Designing a minibinder against a chemoreceptor zinc-binding domain protein

The starting design is a 94-residue helical minibinder that lays its first two helices against a largely helical face of its target, a chemoreceptor zinc-binding domain-containing protein from the Bacteroidota/Chlorobiota group. All structures and binding effects described here come from computation rather than experiment.

Target sequence: MVTKEAIDAALSAHAQWKKRLQDAATNGQSDFEVEIVKKDNECQFGKWLSSLSQEEKNSEDYQKIKTVHAEFHTIAGEILKLAISGQKTDAMKMLEFGGQYGVSTGKLVLALNSWKSKL

Starting design: QQQQQHDSNITIMLVAMMMMDFMQDYKNARKQGKSKKYLREIASKQLELLAQILDQLYENAKRKGDDEDDKEELKIIEKLMKLFRDLAIEINSQ

Backbone model:
Amino acid sequence: MVTKEAIDAALSAHAQWKKRLQDAATNGQSDFEVEIVKKDNECQFGKWLSSLSQEEKNSEDYQKIKTVHAEFHTIAGEILKLAISGQKTDAMKMLEFGGQYGVSTGKLVLALNSWKSKL
Amino acid sequence: QQQQQHDSNITIMLVAMMMMDFMQDYKNARKQGKSKKYLREIASKQLELLAQILDQLYENAKRKGDDEDDKEELKIIEKLMKLFRDLAIEINSQ
Repeated sequence: MVTKEAIDAALSAHAQWKKRLQDAATNGQSDFEVEIVKKDNECQFGKWLSSLSQEEKNSEDYQKIKTVHAEFHTIAGEILKLAISGQKTDAMKMLEFGGQYGVSTGKLVLALNSWKSKL
Repeated sequence: QQQQQHDSNITIMLVAMMMMDFMQDYKNARKQGKSKKYLREIASKQLELLAQILDQLYENAKRKGDDEDDKEELKIIEKLMKLFRDLAIEINSQ
């Protein structure tokens, strides 16, 4: 069932990624795995999305969230890959002003807040 | 029936953090010698998204009742909108 509490949990959980990715780029290493981070169905919110009914999954809000959430994980995974493969400058560029991380986060927050407002 | 919204606070806090991060990143890029013109060009999508999120928060808060928590939430959102306008002026200045 779609609830405001589940959406708030998603907002909180995904807000932690900027620091994690910045730390990974700074250190050149991370405890997070690229192949797991890049998947949209391995995080708690992704598992929750998968658990929704088919009727809930047919909604425009679900479909928008599915798209922007997957984009976020793709971007986070790419930054992590660059960070741990010695490409610090490229990783930081994606995290910096105007980079893809800020855009993907903005899209996700906008879509999650829009969905929450309809509950 | 829709439940009374109390948890807009998390989105408000996240938008404030996103704006603070954006301002710090802007300051760092300026220190690196990046021009305002360049930074305006690459930041346009982020600014657009921030504006849209703030507009959503404002409209949602205006629809809520008149209790003290709802009024305080609206004041916080209005302060964030003012900060956003000041940021937009800074980026668009010479």

The binder's first helix runs past the target's Asp8, Leu11 and Lys18, while its second follows the target helix from Gly102 to Ser114. Side chains from both meet at the target's Phe97, on a loop. Each design below is made from, and compared with, the best so far, called the working design.

Design 1. Asparagine goes in place of the binder's Gln2 and leucine in place of Met20, first-helix residues with no lasting target contact. The binder bearing these changes is predicted to engage the target about as tightly as the starting design does. Neither replacement reaches the target, which probably explains the indifference, and neither is kept.

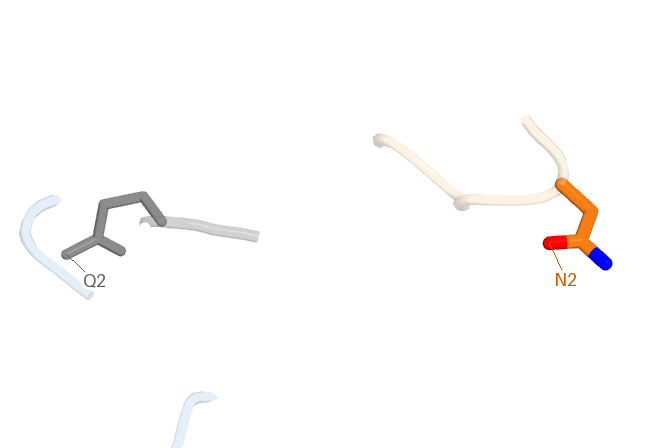
Asparagine in place of Gln2, with the old side chain gray and the new one orange; target residues, blue in these close-ups, are too distant to appear. Here and below, any dashes link polar atoms that lie close in one sampled model; some don't hold up in repeat predictions, and the text doesn't count them.

Design 2. Asparagine in place of Gln2 returns, with aspartate in place of Gln5, another binder residue clear of the target. The pair leaves predicted affinity essentially unchanged. Both new side chains stay off the interface, and although the binder's Ile10 loses the target's Leu11, that seems to matter little. The starting design stays.

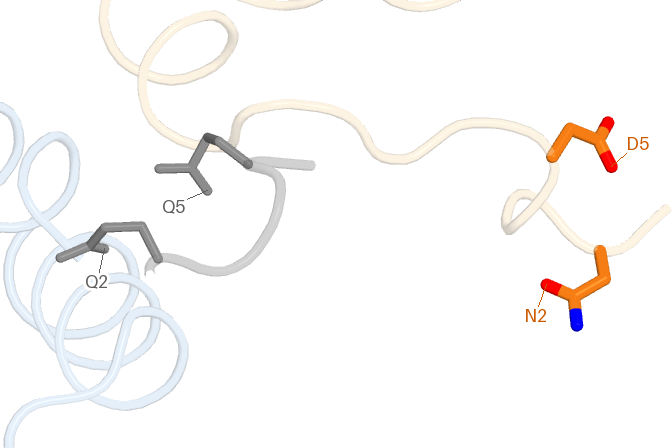
Asparagine in place of Gln2 and aspartate in place of Gln5, with no target residue near enough to draw.

Design 3. On the second helix, threonine goes in place of Leu39, which rests on the target's Phe97, and lysine in place of Leu57, which grazes the target's Asn113. Predicted affinity afterward is about the same. Thr39 lets go of Phe97, and Lys57 sits near the target's like-charged Lys116. The binder's Tyr26 and Ile42 also leave Phe97, but its Gln46 and Leu47 move in, perhaps compensating. Neither change is kept.

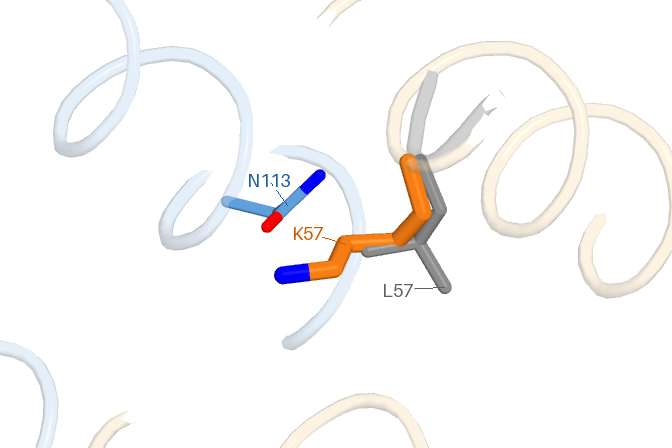
Lysine in place of Leu57, beside the target's Asn113.

Design 4. Aspartate in place of Gln5 comes with arginine in place of the binder loop residue Asp66; neither original holds the target. This binder is expected to engage about as tightly as the working design. Arg66 makes no steady contact, and Asp5 approaches the target's Glu5, where any repulsion appears mild. Both changes are dropped.

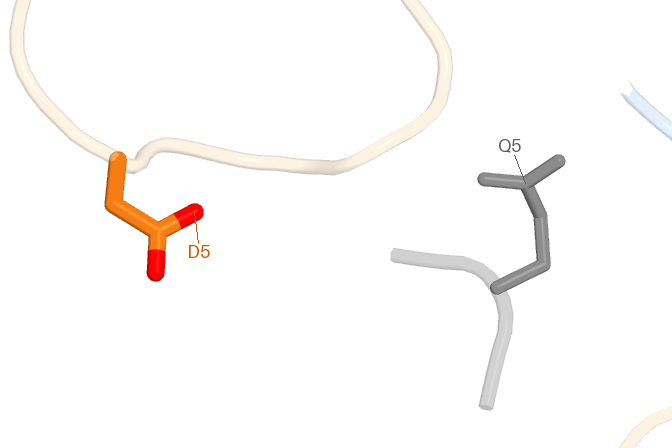
Aspartate in place of Gln5, with no target residue in range.

Design 5. The first helix takes aspartate in place of Ser8, which brushes the target's Lys116, and phenylalanine in place of Met18, which skims the target's Thr105, Gly106 and Val109. Together they lower predicted affinity. The new aspartate still only brushes Lys116, while Phe18 presses against Thr105 and Gly106. The binder's Ile10 loses the target's Asp8 and Leu11, and its Thr11 loses a hydrogen bond to the target's Asn113. The rigid ring may prop the helix away, though neither change is tested alone. Both are discarded.

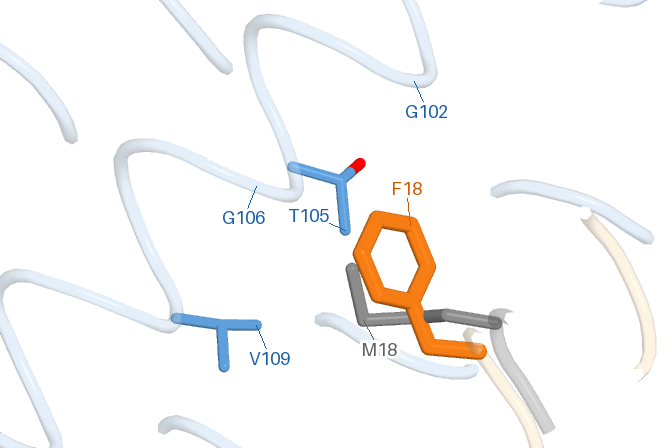
Phenylalanine in place of Met18, with the target's Gly102, Thr105, Gly106 and Val109.

Design 6. Glutamate goes in place of Asp25, which forms a salt bridge with the target's Lys18 and touches its Phe97, and glutamine in place of Asn60, which just reaches the target's Asn113 and Ser117. Computed affinity improves. Glu25 keeps both contacts and adds the target's Glu96, while Gln60 hydrogen-bonds to Asn113 and lies against Ser117. Each side chain keeps its chemistry and grows by one methylene, so extra reach plausibly helps at one or both sites. This becomes the working design.

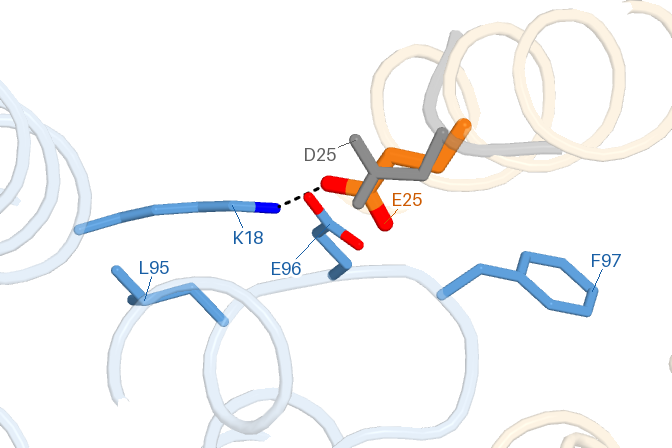
Glutamate in place of Asp25, with the target's Lys18, Leu95, Glu96 and Phe97.

Design 7. Valine goes in place of Ala43, which touches the target's Phe97, and leucine in place of Gln46, which lies over the target's Gly102. The resulting binder is modelled to hold about as tightly as the working design. Val43 retains Phe97, and Leu46 spreads across the target's Phe97, Gly98, Gly102 and Val103. However, the binder's Tyr26, Leu39 and Ile42 lose Phe97, so the gains and losses may cancel. The pair is set aside.

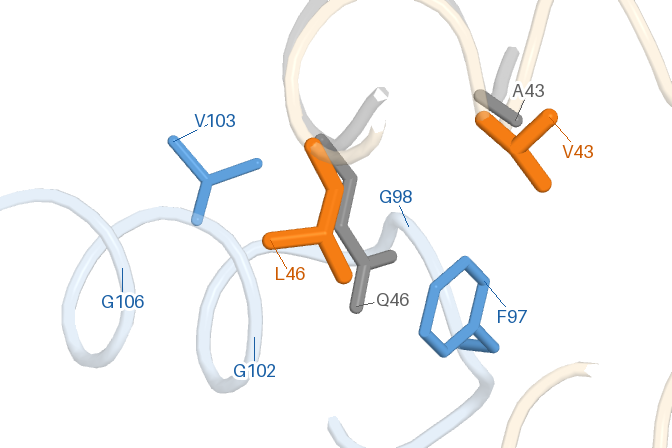
Leucine in place of Gln46 and valine in place of Ala43, with the target's Phe97, Gly98, Gly102 and Val103.

Design 8. The second helix receives glutamate in place of Lys45, which leans on the target's Val103, and tyrosine in place of Leu57, at the edge of the target's Asn113. These changes lower predicted affinity sharply. Glu45 keeps Val103 and gains a salt bridge with the target's Lys107, while Tyr57 makes only glancing contact. The binder's Gln60 loses its hydrogen bond to Asn113, and its Gln56 leaves the target's Ser114. Tyrosine's bulk may disturb this end of the interface, but the cause is not isolated. Even with a new salt bridge, the pair is rejected.

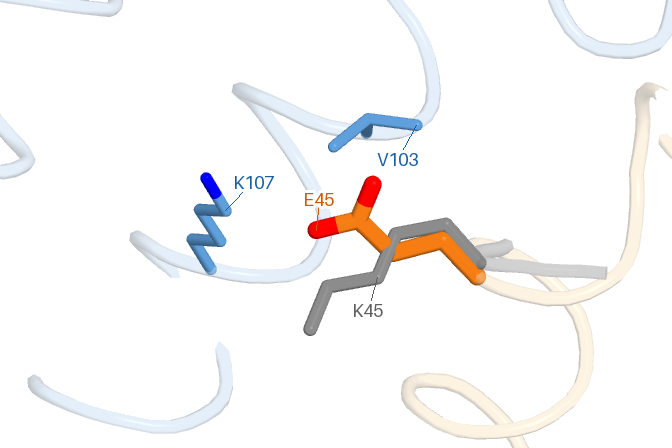
Glutamate in place of Lys45, with the target's Val103 and Lys107.

Design 9. Phenylalanine goes in place of Leu49, which nestles against the target's Val103, Gly106 and Lys107, and proline in place of Gln56, which hydrogen-bonds to the target's Asn113 and Leu110 backbone and touches Ser114. Predicted affinity falls steeply, and no reliable bound arrangement emerges from which to read contacts. Proline lacks the backbone hydrogen a helix needs and cannot reproduce glutamine's bonds; the larger ring might also crowd the target helix. Neither is kept.

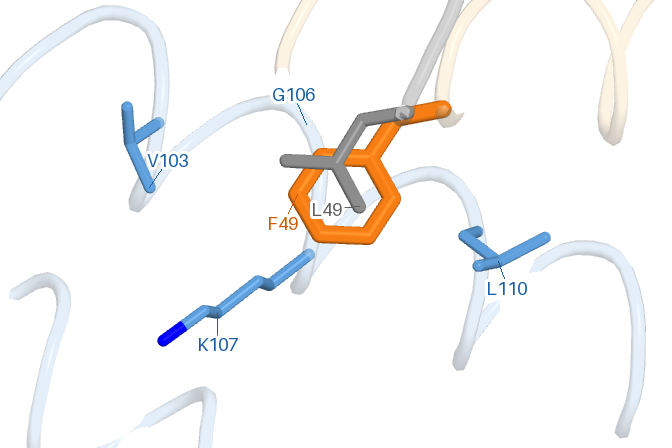
Phenylalanine in place of Leu49, with the target's Val103, Gly106, Lys107 and Leu110.

Design 10. Serine goes in place of Ile10, which covers the target's Asp8, Leu11 and Ser12, and lysine in place of Ile42, which meets the target's Phe97 and Gly98. This binder is predicted to engage about as tightly as the working design. Ser10 loses touch with the target, while Lys42 keeps Gly98 and forms a salt bridge with the target's Glu96. That pairing may offset the lost hydrophobic contact. The working design stands.

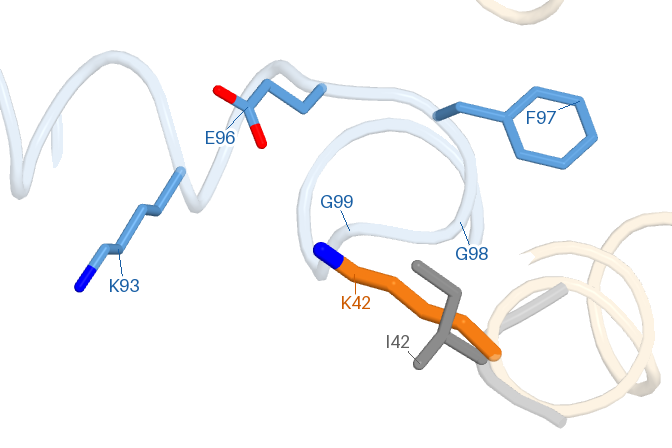
Lysine in place of Ile42, with the target's Lys93, Glu96, Phe97 and Gly98.

Design 11. The first helix takes valine in place of Leu14, which contacts the target's Leu11 and Ala15, and leucine in place of Phe22, which contacts the target's Phe97. The pair raises predicted affinity. Both smaller side chains keep their partners. The binder's Met18 now meets the target's Val109, and its Thr11 and Gln46 hydrogen-bond to the target's Lys116 and Gly98 backbone, respectively, while a few other contacts lapse. Less bulk may let the helix settle better, but design 10 makes those same gains without benefit, so they are not a full explanation. Both changes enter the working design.

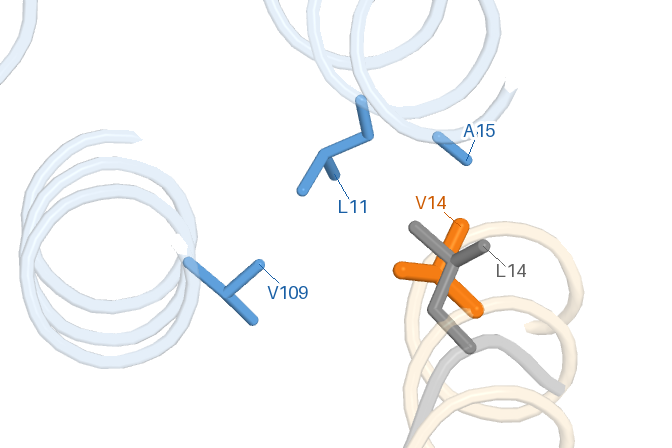
Valine in place of Leu14, with the target's Leu11, Ala15 and Val109.

Design 12. Isoleucine goes in place of Glu25, the partner of the target's Lys18, Glu96 and Phe97, and serine in place of Lys45, which rests on the target's Val103. Expected affinity is reduced. Ile25 keeps Glu96 and Phe97 but cannot form the salt bridge, and the binder's Asp21 loses its own bridge to Lys18. Ser45 hardly reaches Val103. Leaving Lys18 unpaired is a likely cost, though the shorter serine may contribute. Neither change is kept.

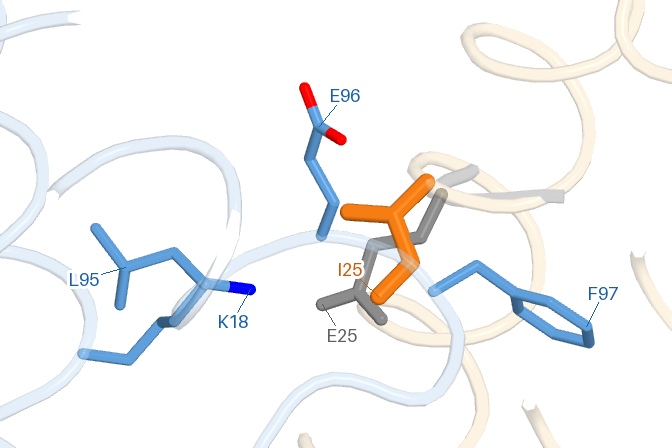
Isoleucine in place of Glu25, with the target's Lys18, Leu95, Glu96 and Phe97.

Design 13. Valine goes in place of Ile10, which touches the target's Asp8 and Leu11, and isoleucine in place of Leu83, on the third helix and off the interface. The binder is computed to engage about as tightly as before. Val10 preserves both contacts and Ile83 makes none, as might be expected of such conservative changes. They are not carried forward.

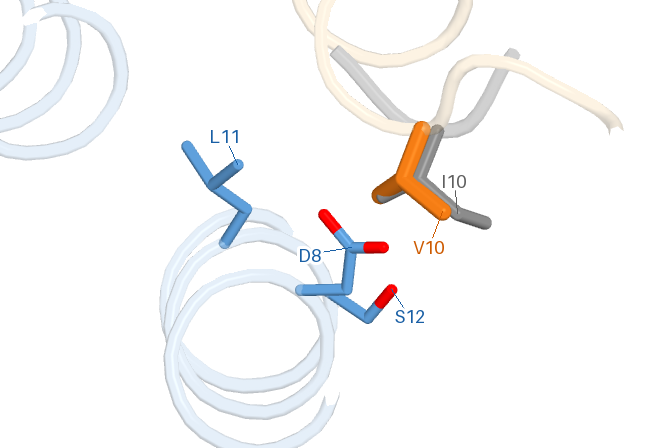
Valine in place of Ile10, with the target's Asp8, Leu11 and Ser12.

Design 14. Tyrosine goes in place of Glu25, again the salt-bridge partner of the target's Lys18, and lysine in place of Gln32, which brushes the target's Glu96. These changes lower predicted affinity. Tyr25 hydrogen-bonds to Glu96 and lies against the target's Phe97, but gives up the bridge; Lys32 finds no lasting partner. The binder's Val14, Met18 and Tyr26 also shed contacts. Together with design 12, this suggests that position 25 benefits from a negative charge. The working design is retained.

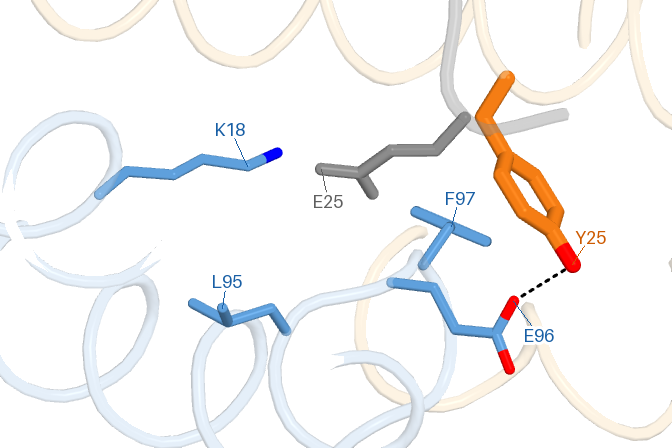
Tyrosine in place of Glu25, with the target's Lys18, Leu95, Glu96 and Phe97.

Design 15. Isoleucine goes in place of Leu22 and methionine in place of Leu39, both neighbors of the target's Phe97. Modelled affinity is essentially unchanged. Both replacements still touch the ring, which apparently accepts various hydrophobic shapes around it. The leucines stay.

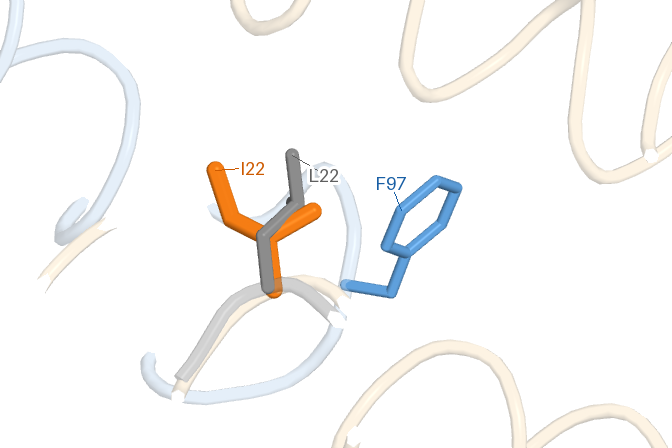
Isoleucine in place of Leu22, beside the target's Phe97.

Design 16. Histidine goes in place of Leu22 and tyrosine in place of Ala43, which likewise flank the target's Phe97. This binder is predicted to engage less tightly than the working design. Tyr43 keeps contact with the ring, but His22 scarcely reaches it, and the binder's Asp7 comes near the target's like-charged Asp8. Polar histidine may cover Phe97 poorly, or tyrosine may crowd the site. Both are dropped.

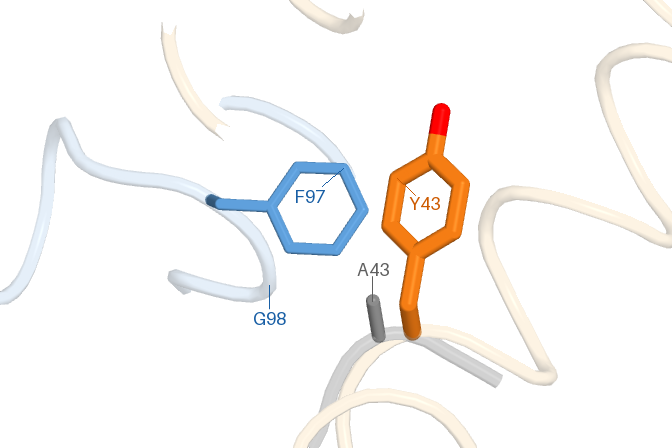
Tyrosine in place of Ala43, with the target's Phe97 and Gly98.

Design 17. Aspartate goes in place of Glu25, which contacts the target's Lys18, Glu96 and Phe97, and serine in place of Ala43, next to that same Phe97. The pair keeps predicted affinity about level. Both residues touch Phe97, and Asp25 loses Glu96 but keeps the bridge to Lys18, even as the binder's Asp21 loses its own. Charge thus seems to matter more than length at position 25, a caution against crediting glutamate alone for design 6. Neither change is adopted.

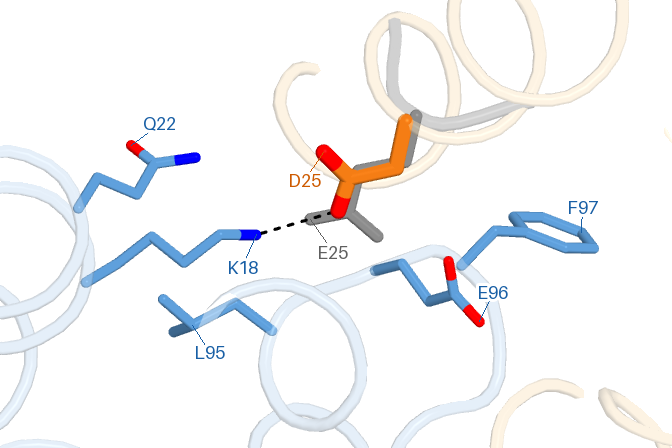
Aspartate in place of Glu25, with the target's Lys18, Gln22, Glu96 and Phe97.

The best design overall is design 11, which carries Val14, Leu22, Glu25 and Gln60. It is predicted to bind better than the starting design, and its interface is modelled with confidence.

Final design: QQQQQHDSNITIMVVAMMMMDLMQEYKNARKQGKSKKYLREIASKQLELLAQILDQLYEQAKRKGDDEDDKEELKIIEKLMKLFRDLAIEINSQ

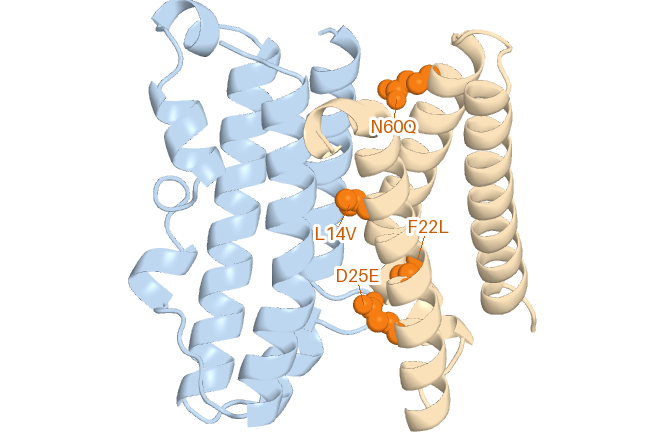
The whole final complex, with the target pale blue, the binder pale orange and the side chains that differ from the start as orange spheres.

For this target, the predictions favor a hydrophobic surround for Phe97, supplied by the binder's Leu22, Tyr26, Leu39 and Ile91, with a small residue at position 43. They favor an acid at binder position 25, alongside Asp21, facing the target's Lys18, and modest hydrophobic side chains at positions 14 and 18, against the target's Leu11 and Ala15 and its Thr105 and Val109. On the second helix, the binder's Leu49 and Ile53 cover the target surface around Gly106 and Leu110, while Gln46 hydrogen-bonds to the target's Gly98 backbone and Gln56 and Gln60 to its Asn113.

The predictions argue against uncharged residues at binder position 25, proline at 56, histidine at 22 and larger aromatic rings at 18, 43, 49 and 57. Each of these appears only alongside a second change, so they are cautions rather than isolated effects.